The binder covered a largely helical face of a ribbon-helix-helix domain-containing protein from Pseudomonadota, where hydrophobic side chains lay among acidic and polar ones beside a short loop. All complexes of target and binder described here were modeled, so both structures and binding outcomes are predictions rather than measurements.

Target sequence: MCRLFAHQPQRDYESQTRSLRIGGHSTSIRLEMAFWDTLEEIAAKEGMSLAKFVTTLYAEVLDHHGEVKNFASLLRCSCLIYRAKATAALPDFTAAAIMDAAE

Starting binder: SEAESEFLRFLKTLFERMSGDPERSARVLRLIAEGREEEADRLFREVYERTPRPNRLVVFLAFILMKIIHRRRRERQ

Structure prediction before any mutation:
Amino acid sequence: MCRLFAHQPQRDYESQTRSLRIGGHSTSIRLEMAFWDTLEEIAAKEGMSLAKFVTTLYAEVLDHHGEVKNFASLLRCSCLIYRAKATAALPDFTAAAIMDAAE
Amino acid sequence: SEAESEFLRFLKTLFERMSGDPERSARVLRLIAEGREEEADRLFREVYERTPRPNRLVVFLAFILMKIIHRRRRERQ
């Protein structure tokens, strides 16, 4: 029996580089597949293509800061924010109560 | 505007809770919802400067994401 499965990296940890056209320039972004999957989910829920969502986010960061540094990190943080909403079952029921009290 | 997504509602709560200026934050949210993005950008700069430093990244991303979502929804109307 081959032990290759025990030593293979999981797909979620594998990185993929994707290129985007922003203002006529090619920008390459390397993210772990779990984050690409999450970004696709965010974009799909808002009726946007992944490319449109990511390039729009890039443009907004550039407009606000005058430059874009660590864009991969911003994308990862956006994914964490998105996933946090799905797991906002904090030990304290406060998150749900806060949303009710906001009425 | 009718079916506000769970994500958009979460972003609004996060923005208001993590900023250091609840009154200006509420105004920013109204401006975004009304499509007044340039006014929202200007007021957001004030909110950002008053936001505790550990919270600034989250507040910034919430602001940007809310703008993107609202802009997309206006395009569909």
């Amino acid at each position: 029996m081959c032990r290759l499965f025990a030593h293979q990296p999981q797909r979620d940890y594998e990185s993929q580089t994707r290129s985007l056209r922003i203002g006529g320039h090619s920008t390459s972004i390397r993210l772990e597949m779990a984050f690409w999957d999450t970004l696709e989910e965010i974009a799909a829920k808002e009726g946007m293509s992944l490319a449109k969502f990511v390039t729009t986010l890039y443009a907004e960061v550039l407009d606000h800061h005058g430059e874009v540094k660590n864009f991969a990190s911003l994308l990862r943080c956006s994914c964490l924010i998105y996933r946090a909403k799905a797991t906002a079952a904090l030990p304290d029921f406060t998150a749900a109560a806060i949303m009710d009290a906001a009425e | 505007s009718e079916a506000e997504s769970e994500f958009l509602r979460f972003l609004k709560t996060l923005f208001e809770r993590m900023s250091g200026d609840p009154e200006r934050s509420a105004r920013v949210l109204r401006l975004i919802a009304e499509g007044r993005e340039e006014e929202a950008d200007r007021l957001f700069r004030e909110v950002y400067e008053r936001t505790p430093r550990p919270n600034r990244l989250v507040v910034f991303l919430a602001f940007i994401l809310m703008k993107i979502i609202h802009r997309r929804r206006r395009e569909r109307q």

The starting design, which was the first incumbent, met this face mainly through helix 4, with helices 1 and 3 at the edges. Each trial made its substitutions together in the incumbent binder.

## Trial 1

Threonine 13 to proline was paired with arginine 45 to glutamate. Thr13 had grazed target Ile98, and Arg45 target Asp63 and His64. Following these substitutions, predicted binding was reduced, and the incumbent stayed. No reliable pose emerged. Proline may have disrupted helix 1, or glutamate may have repelled target Asp63.

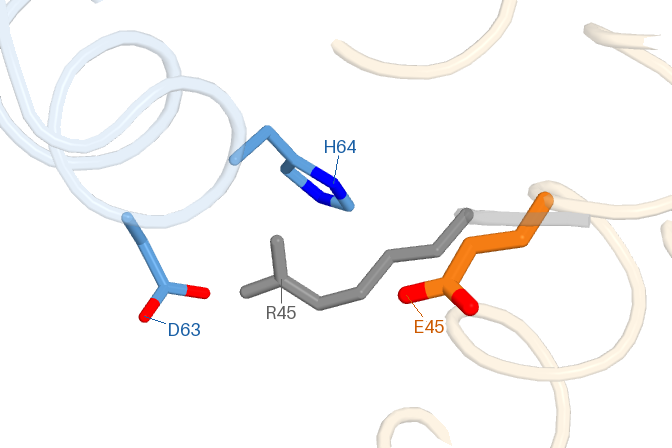
Arginine 45 to glutamate near target Asp63 and His64, with the old side chain gray, the new one orange and target residues blue. Throughout, dashed lines are the polar contacts of just the one model drawn; a bond that most other predictions lack is treated as absent in the text.

## Trial 2

Phenylalanine 7 to leucine came with phenylalanine 60 to leucine. Phe7 had packed against target Ile81, Tyr82 and Lys85, and Phe60 against target Val61, His64 and His65. The variant behaved as a compromised binder in the model and was dropped. Its placement was uncertain, perhaps because leucine could not replace the broad face of one or both rings.

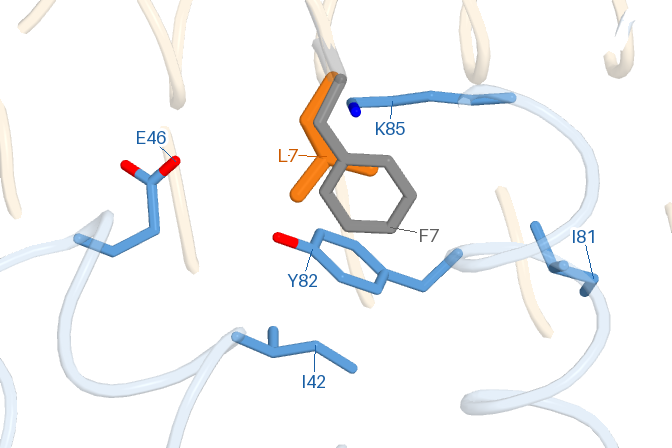
Phenylalanine 7 to leucine, overlaid on the earlier pose near target Ile81, Tyr82 and Lys85.

## Trial 3

Leucine 57 to methionine accompanied phenylalanine 60 to threonine. Leu57 had touched target Cys77, and Phe60 the Val61, His64 and His65 patch. Carrying both, the binder was predicted to bind worse than the incumbent, which remained. It again lacked a dependable pose. Small, polar threonine plausibly left the patch uncovered, although its effect was not isolated.

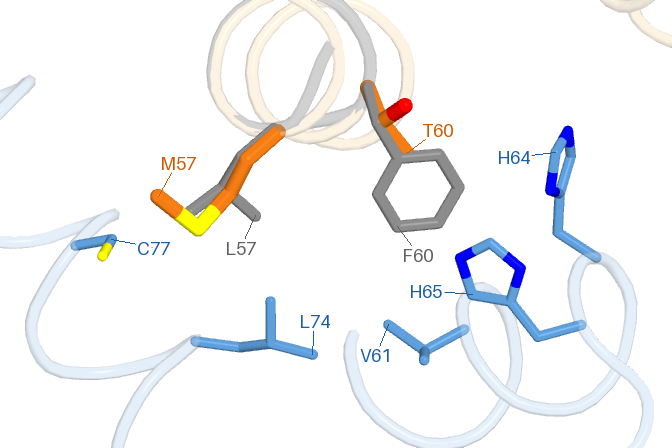
Phenylalanine 60 to threonine and leucine 57 to methionine, overlaid on the earlier pose near target Val61, His64, His65 and Cys77.

## Trial 4

Phenylalanine 10 to serine joined leucine 61 to valine. Phe10 had rested on target Ala84 and Lys85, and Leu61 on target Cys77 and Ile81. For this binder, predicted association was favored over the incumbent, and both substitutions were kept.

Ser10 retained Lys85, while Val61 added target Leu74 and Ser78. Binder Leu14, Phe60 and Leu65 gained target Ile81, Leu74 and Leu57, respectively, though binder Ile68 lost target Phe53. Smaller side chains may have let the helices settle closer.

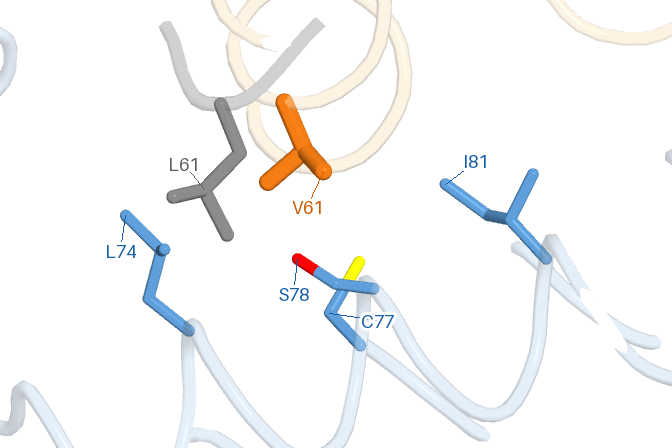
Leucine 61 to valine among target Leu74, Cys77, Ser78 and Ile81.

## Trial 5

The substitutions were lysine 67 to glutamate, isoleucine 69 to phenylalanine and arginine 76 to proline. Lys67 had formed a salt bridge with target Glu60 and a hydrogen bond with His64. Ile69 had packed on target Glu46, whose backbone bonded to Arg76. Following these changes, computed binding was greatly reduced, and the variant was discarded.

No credible pose remained. Charge reversal beside target Glu60 likely turned attraction into repulsion, though the bulky ring or helix-breaking proline could also have contributed.

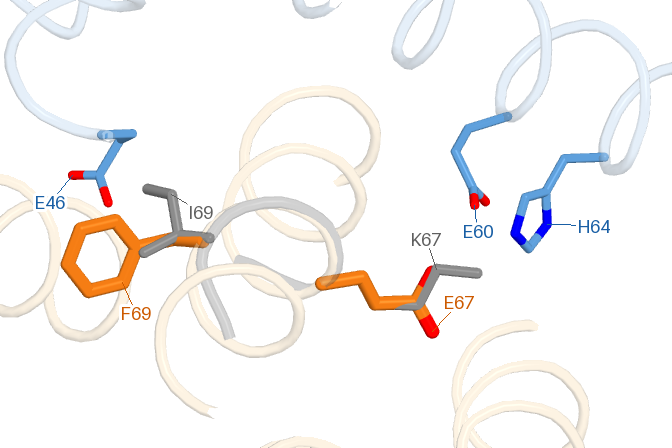
Lysine 67 to glutamate and isoleucine 69 to phenylalanine, overlaid on the earlier pose near target Glu46, Glu60 and His64.

## Trial 6

This trial combined glutamate 6 to tyrosine, leucine 65 to arginine and arginine 76 to threonine. Glu6 had touched target Lys85, Leu65 had packed on target Phe53, Leu57 and Ser78, and Arg76 had bonded to the target Glu46 backbone. The variant was modeled as a severely compromised binder and set aside. It could not be placed reliably, possibly because Arg65 brought a charge into a hydrophobic site.

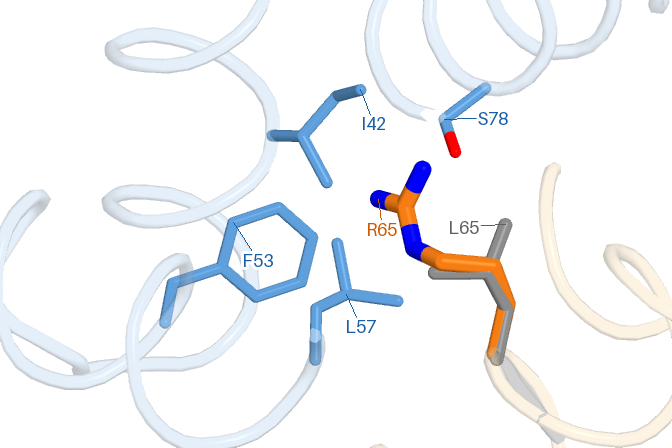
Leucine 65 to arginine, overlaid on the earlier pose near target Phe53, Leu57 and Ser78.

## Trial 7

Arginine 53 to methionine, leucine 57 to methionine and arginine 72 to glutamine were combined. Arg53 had no stable partner, and Leu57 touched target Cys77. Arg72 had packed on target Met48 and bonded to the Glu46 and Gly47 backbone. Carrying these substitutions, the binder was predicted to bind better and became the incumbent.

Met53 stayed unengaged, while Met57 added target Ser73 and Leu74. Gln72 kept Gly47 and Met48, lost Glu46 and hydrogen-bonded to target Lys52, which may prefer a neutral amide to another positive charge. Met57's presence here pointed to Thr60 as the likelier liability in trial 3.

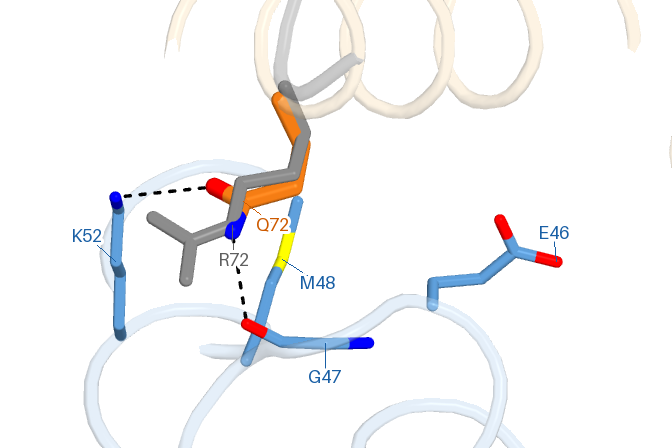
Arginine 72 to glutamine beside target Glu46, Gly47, Met48 and Lys52.

## Trial 8

Leucine 14 to aspartate came with phenylalanine 63 to tyrosine. Leu14 had packed on target Ile81, and Phe63 on target His64. Predicted association was on par with the incumbent, which was retained. Asp14 only brushed Ile81 and Tyr63 kept His64, suggesting that both positions were tolerant.

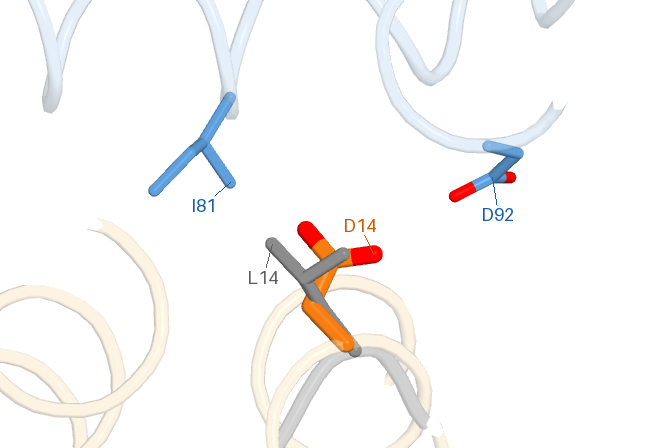
Leucine 14 to aspartate near target Ile81 and Asp92, with the old binder overlaid on the new pose.

## Trial 9

Phenylalanine 44 to tyrosine accompanied glutamine 72 to asparagine. Phe44 by then had no persistent contact, while Gln72 engaged the target Gly47 backbone, Met48 and Lys52. Following these substitutions, predicted binding was enhanced, and both were carried forward.

Tyr44 packed on target His64. Asn72 kept Met48 and Lys52 but moved its backbone bond to Glu46, and binder Leu65 regained target Leu57, lost in trial 7. The added packing or a better fit of the shorter amide could have accounted for the gain.

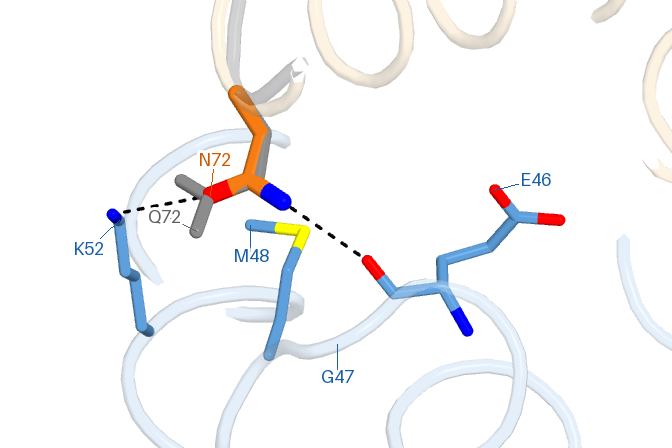
Glutamine 72 to asparagine beside target Glu46, Gly47, Met48 and Lys52, with the old binder overlaid on the new pose.

## Trial 10

Methionine 53 to glutamate joined valine 61 to leucine and isoleucine 64 to valine. Met53 had no lasting contact. Val61 had touched target Leu74, Cys77, Ser78 and Ile81, and Ile64 target Leu57, Glu60 and His64. The variant behaved as an improved binder in the model and replaced the incumbent.

Glu53 stayed unengaged, the restored Leu61 touched only Cys77 and Ser78, and Val64 only Glu60. Binder Asn72 gained a bond to the target Gly47 backbone, while binder Leu65 lost Ser78. This sparser packing did not readily explain the improvement.

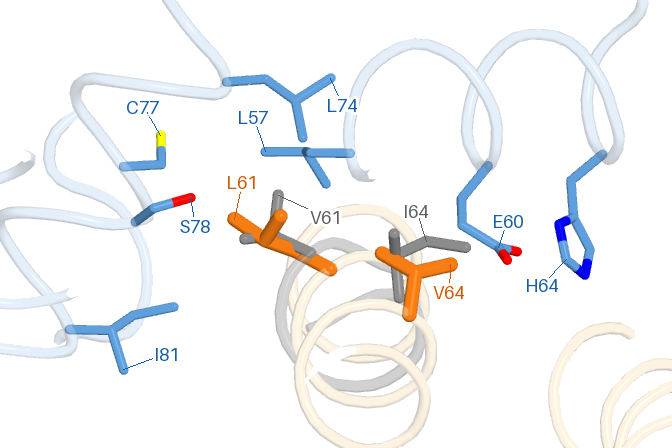
Valine 61 to leucine and isoleucine 64 to valine near target Leu57, Glu60, Cys77 and Ser78.

## Trial 11

Leucine 11 to glycine was paired with glutamate 75 to aspartate. Leu11 had skimmed target Ile81, and Glu75 had formed a salt bridge with target Lys52. Carrying both, the binder was expected to bind worse than the incumbent, which stayed.

Gly11 still skimmed Ile81, but Asp75 lost the bridge, and binder Asn72 lost its bonds to Gly47 and Lys52. Aspartate was probably too short, and glycine may have loosened helix 1.

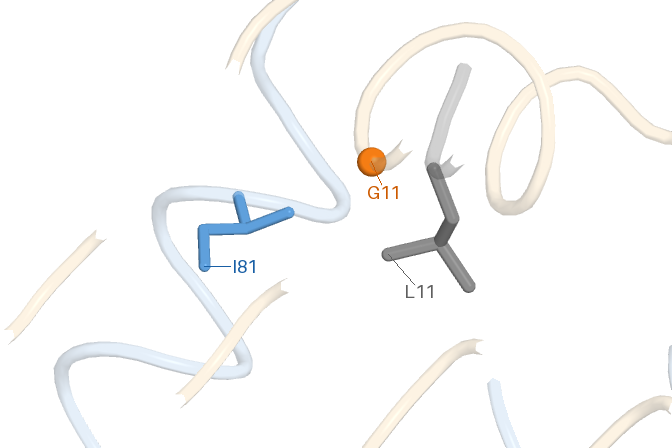
Leucine 11 to glycine beside target Ile81.

## Trial 12

Phenylalanine 7 to tyrosine came with leucine 65 to phenylalanine. Phe7 had packed on target Ile42, Ile81 and Tyr82, and Leu65 on target Phe53 and Leu57. Predicted association was strongly disfavored relative to the incumbent, and neither was kept.

Tyr7 held only Tyr82, while Phe65 kept its partners and added target Ser78. Binder Ser5 and Asn72 lost hydrogen bonds to target Glu46 and Gly47, respectively. The hydroxyl or the extra ring may have pushed the binder out of register.

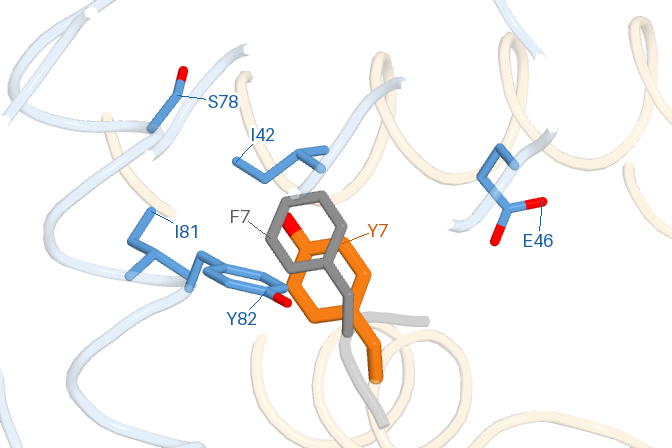
Phenylalanine 7 to tyrosine among target Ile42, Ile81 and Tyr82.

## Trial 13

The substitutions were proline 54 to arginine, valine 58 to isoleucine and arginine 73 to alanine. Pro54 had grazed target Met99 and Asp100, Val58 had no regular partner, and Arg73 had brushed target Glu46. Following these changes, predicted binding was essentially unaltered, and the incumbent stood. Ile58 reached target Ile81 and Phe93, while Arg54 and Ala73 made no stable contact. These peripheral contacts apparently mattered little, or offset each other.

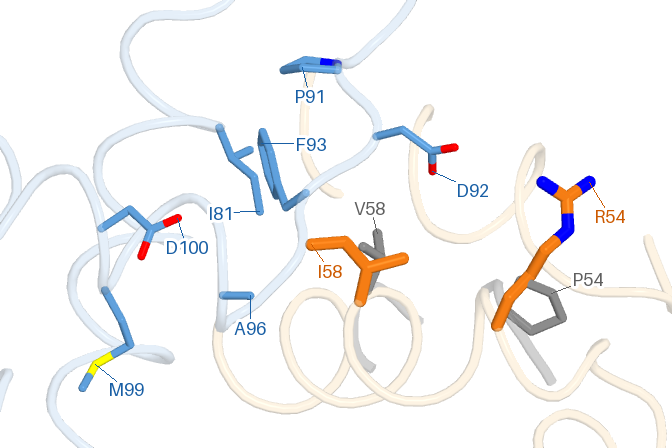
Valine 58 to isoleucine and proline 54 to arginine near target Ile81, Phe93, Met99 and Asp100.

## Trial 14

Arginine 9 to methionine joined leucine 61 to isoleucine and arginine 76 to lysine. Arg9 was unengaged, Leu61 touched target Cys77 and Ser78, and Arg76 bonded to the target Gly47 backbone. The variant was modeled as roughly equivalent to the incumbent and was not adopted.

Met9 remained free, Ile61 added target Leu74 and Ile81, and Lys76 preserved the backbone bond, though binder Asn72 lost its own to Gly47. The conservative changes seemingly preserved the chemistry each site needed.

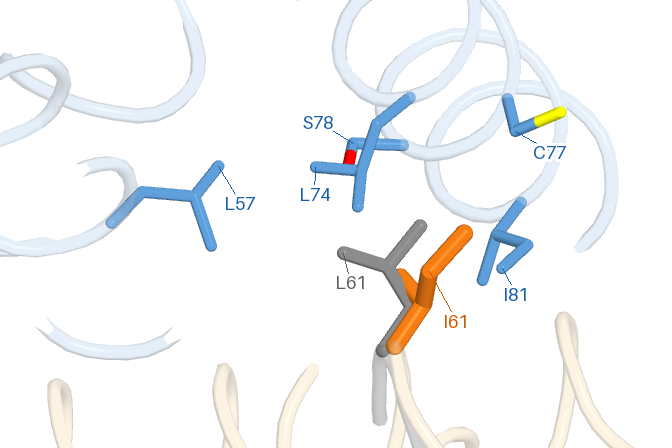
Leucine 61 to isoleucine among target Leu74, Cys77, Ser78 and Ile81.

## Trial 15

Valine 58 to aspartate, asparagine 72 to tyrosine and arginine 76 to valine were combined. Val58 had no steady partner. Asn72 had engaged target Glu46, Gly47, Met48 and Lys52, and Arg76 the Gly47 backbone. Carrying these substitutions, the binder was predicted to bind far worse, leaving the incumbent in place.

Asp58 and Val76 made no lasting contact. Tyr72 kept Gly47 and Met48 but lost Glu46 and Lys52, and binder Glu75 lost its salt bridge. Disruption of this polar network was the likely cost.

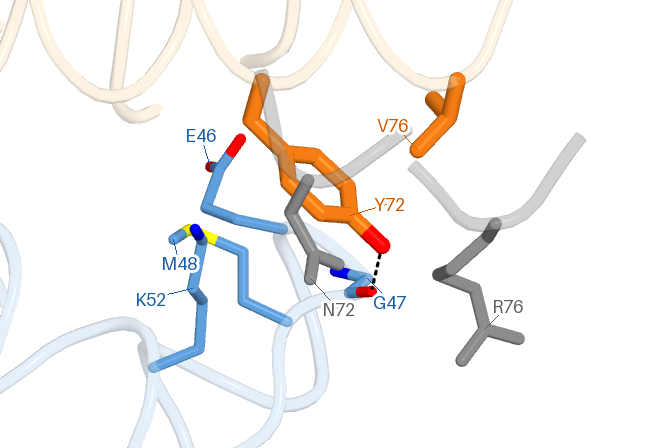
Asparagine 72 to tyrosine and arginine 76 to valine beside target Glu46, Gly47, Met48 and Lys52.

## Trial 16

Phenylalanine 7 to tryptophan accompanied phenylalanine 60 to tryptophan. Phe7 had packed on target Ile42, Ile81 and Tyr82, and Phe60 on target Val61, His64 and His65. Computed association was heavily disfavored relative to the incumbent, which was retained.

Trp7 traded Ile81 for target Glu46, and Trp60 added target Leu74 and a hydrogen bond to His64. However, binder Ser5, Leu65 and Asn72 lost target Glu46, Leu57 and Gly47, respectively. The larger rings may have wedged the surfaces apart.

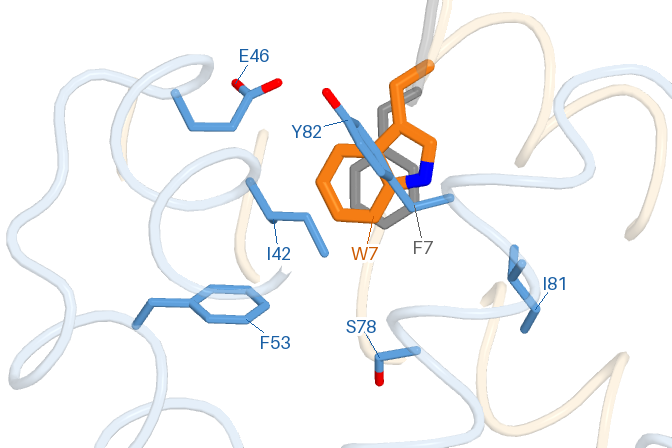
Phenylalanine 7 to tryptophan among target Ile42, Glu46, Ile81 and Tyr82.

## The design and its target

The best design came from trial 10 and was predicted to bind far better than the start, with a confidently modeled interface. It differed by Ser10, Tyr44, Glu53, Met57, Val64 and Asn72.

Final binder: SEAESEFLRSLKTLFERMSGDPERSARVLRLIAEGREEEADRLYREVYERTPEPNRMVVFLAFVLMKIIHRNRRERQ

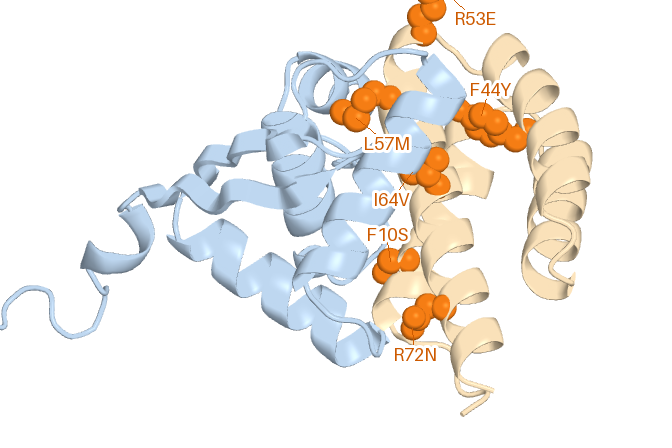
The final complex, with the target pale blue, the binder pale orange and side chains that differ from the start as orange spheres.

Since substitutions always came in groups, individual preferences were inferred. The predictions favored phenylalanine at binder position 7, against target Ile42, Ile81 and Tyr82, and at 60, against target Val61, His64 and His65. Between them, they favored moderately sized, nonaromatic hydrophobic side chains at binder positions 57, 61, 64, 65 and 68, with leucine at 65 against target Phe53 and Leu57.

Around this core, they favored binder Lys67 and Arg71 facing target Glu60, and Tyr44 on target His64. At the target's loop, they favored a small amide at binder position 72, glutamate at 75 to reach target Lys52, and arginine or lysine at 76 for the Gly47 backbone. Changes to avoid, on these predictions, were replacing either key phenylalanine, placing charge or a ring at 65, adding acid opposite the target's acidic patch, introducing proline or glycine within helix 1, and losing the polar contacts at the end of helix 4.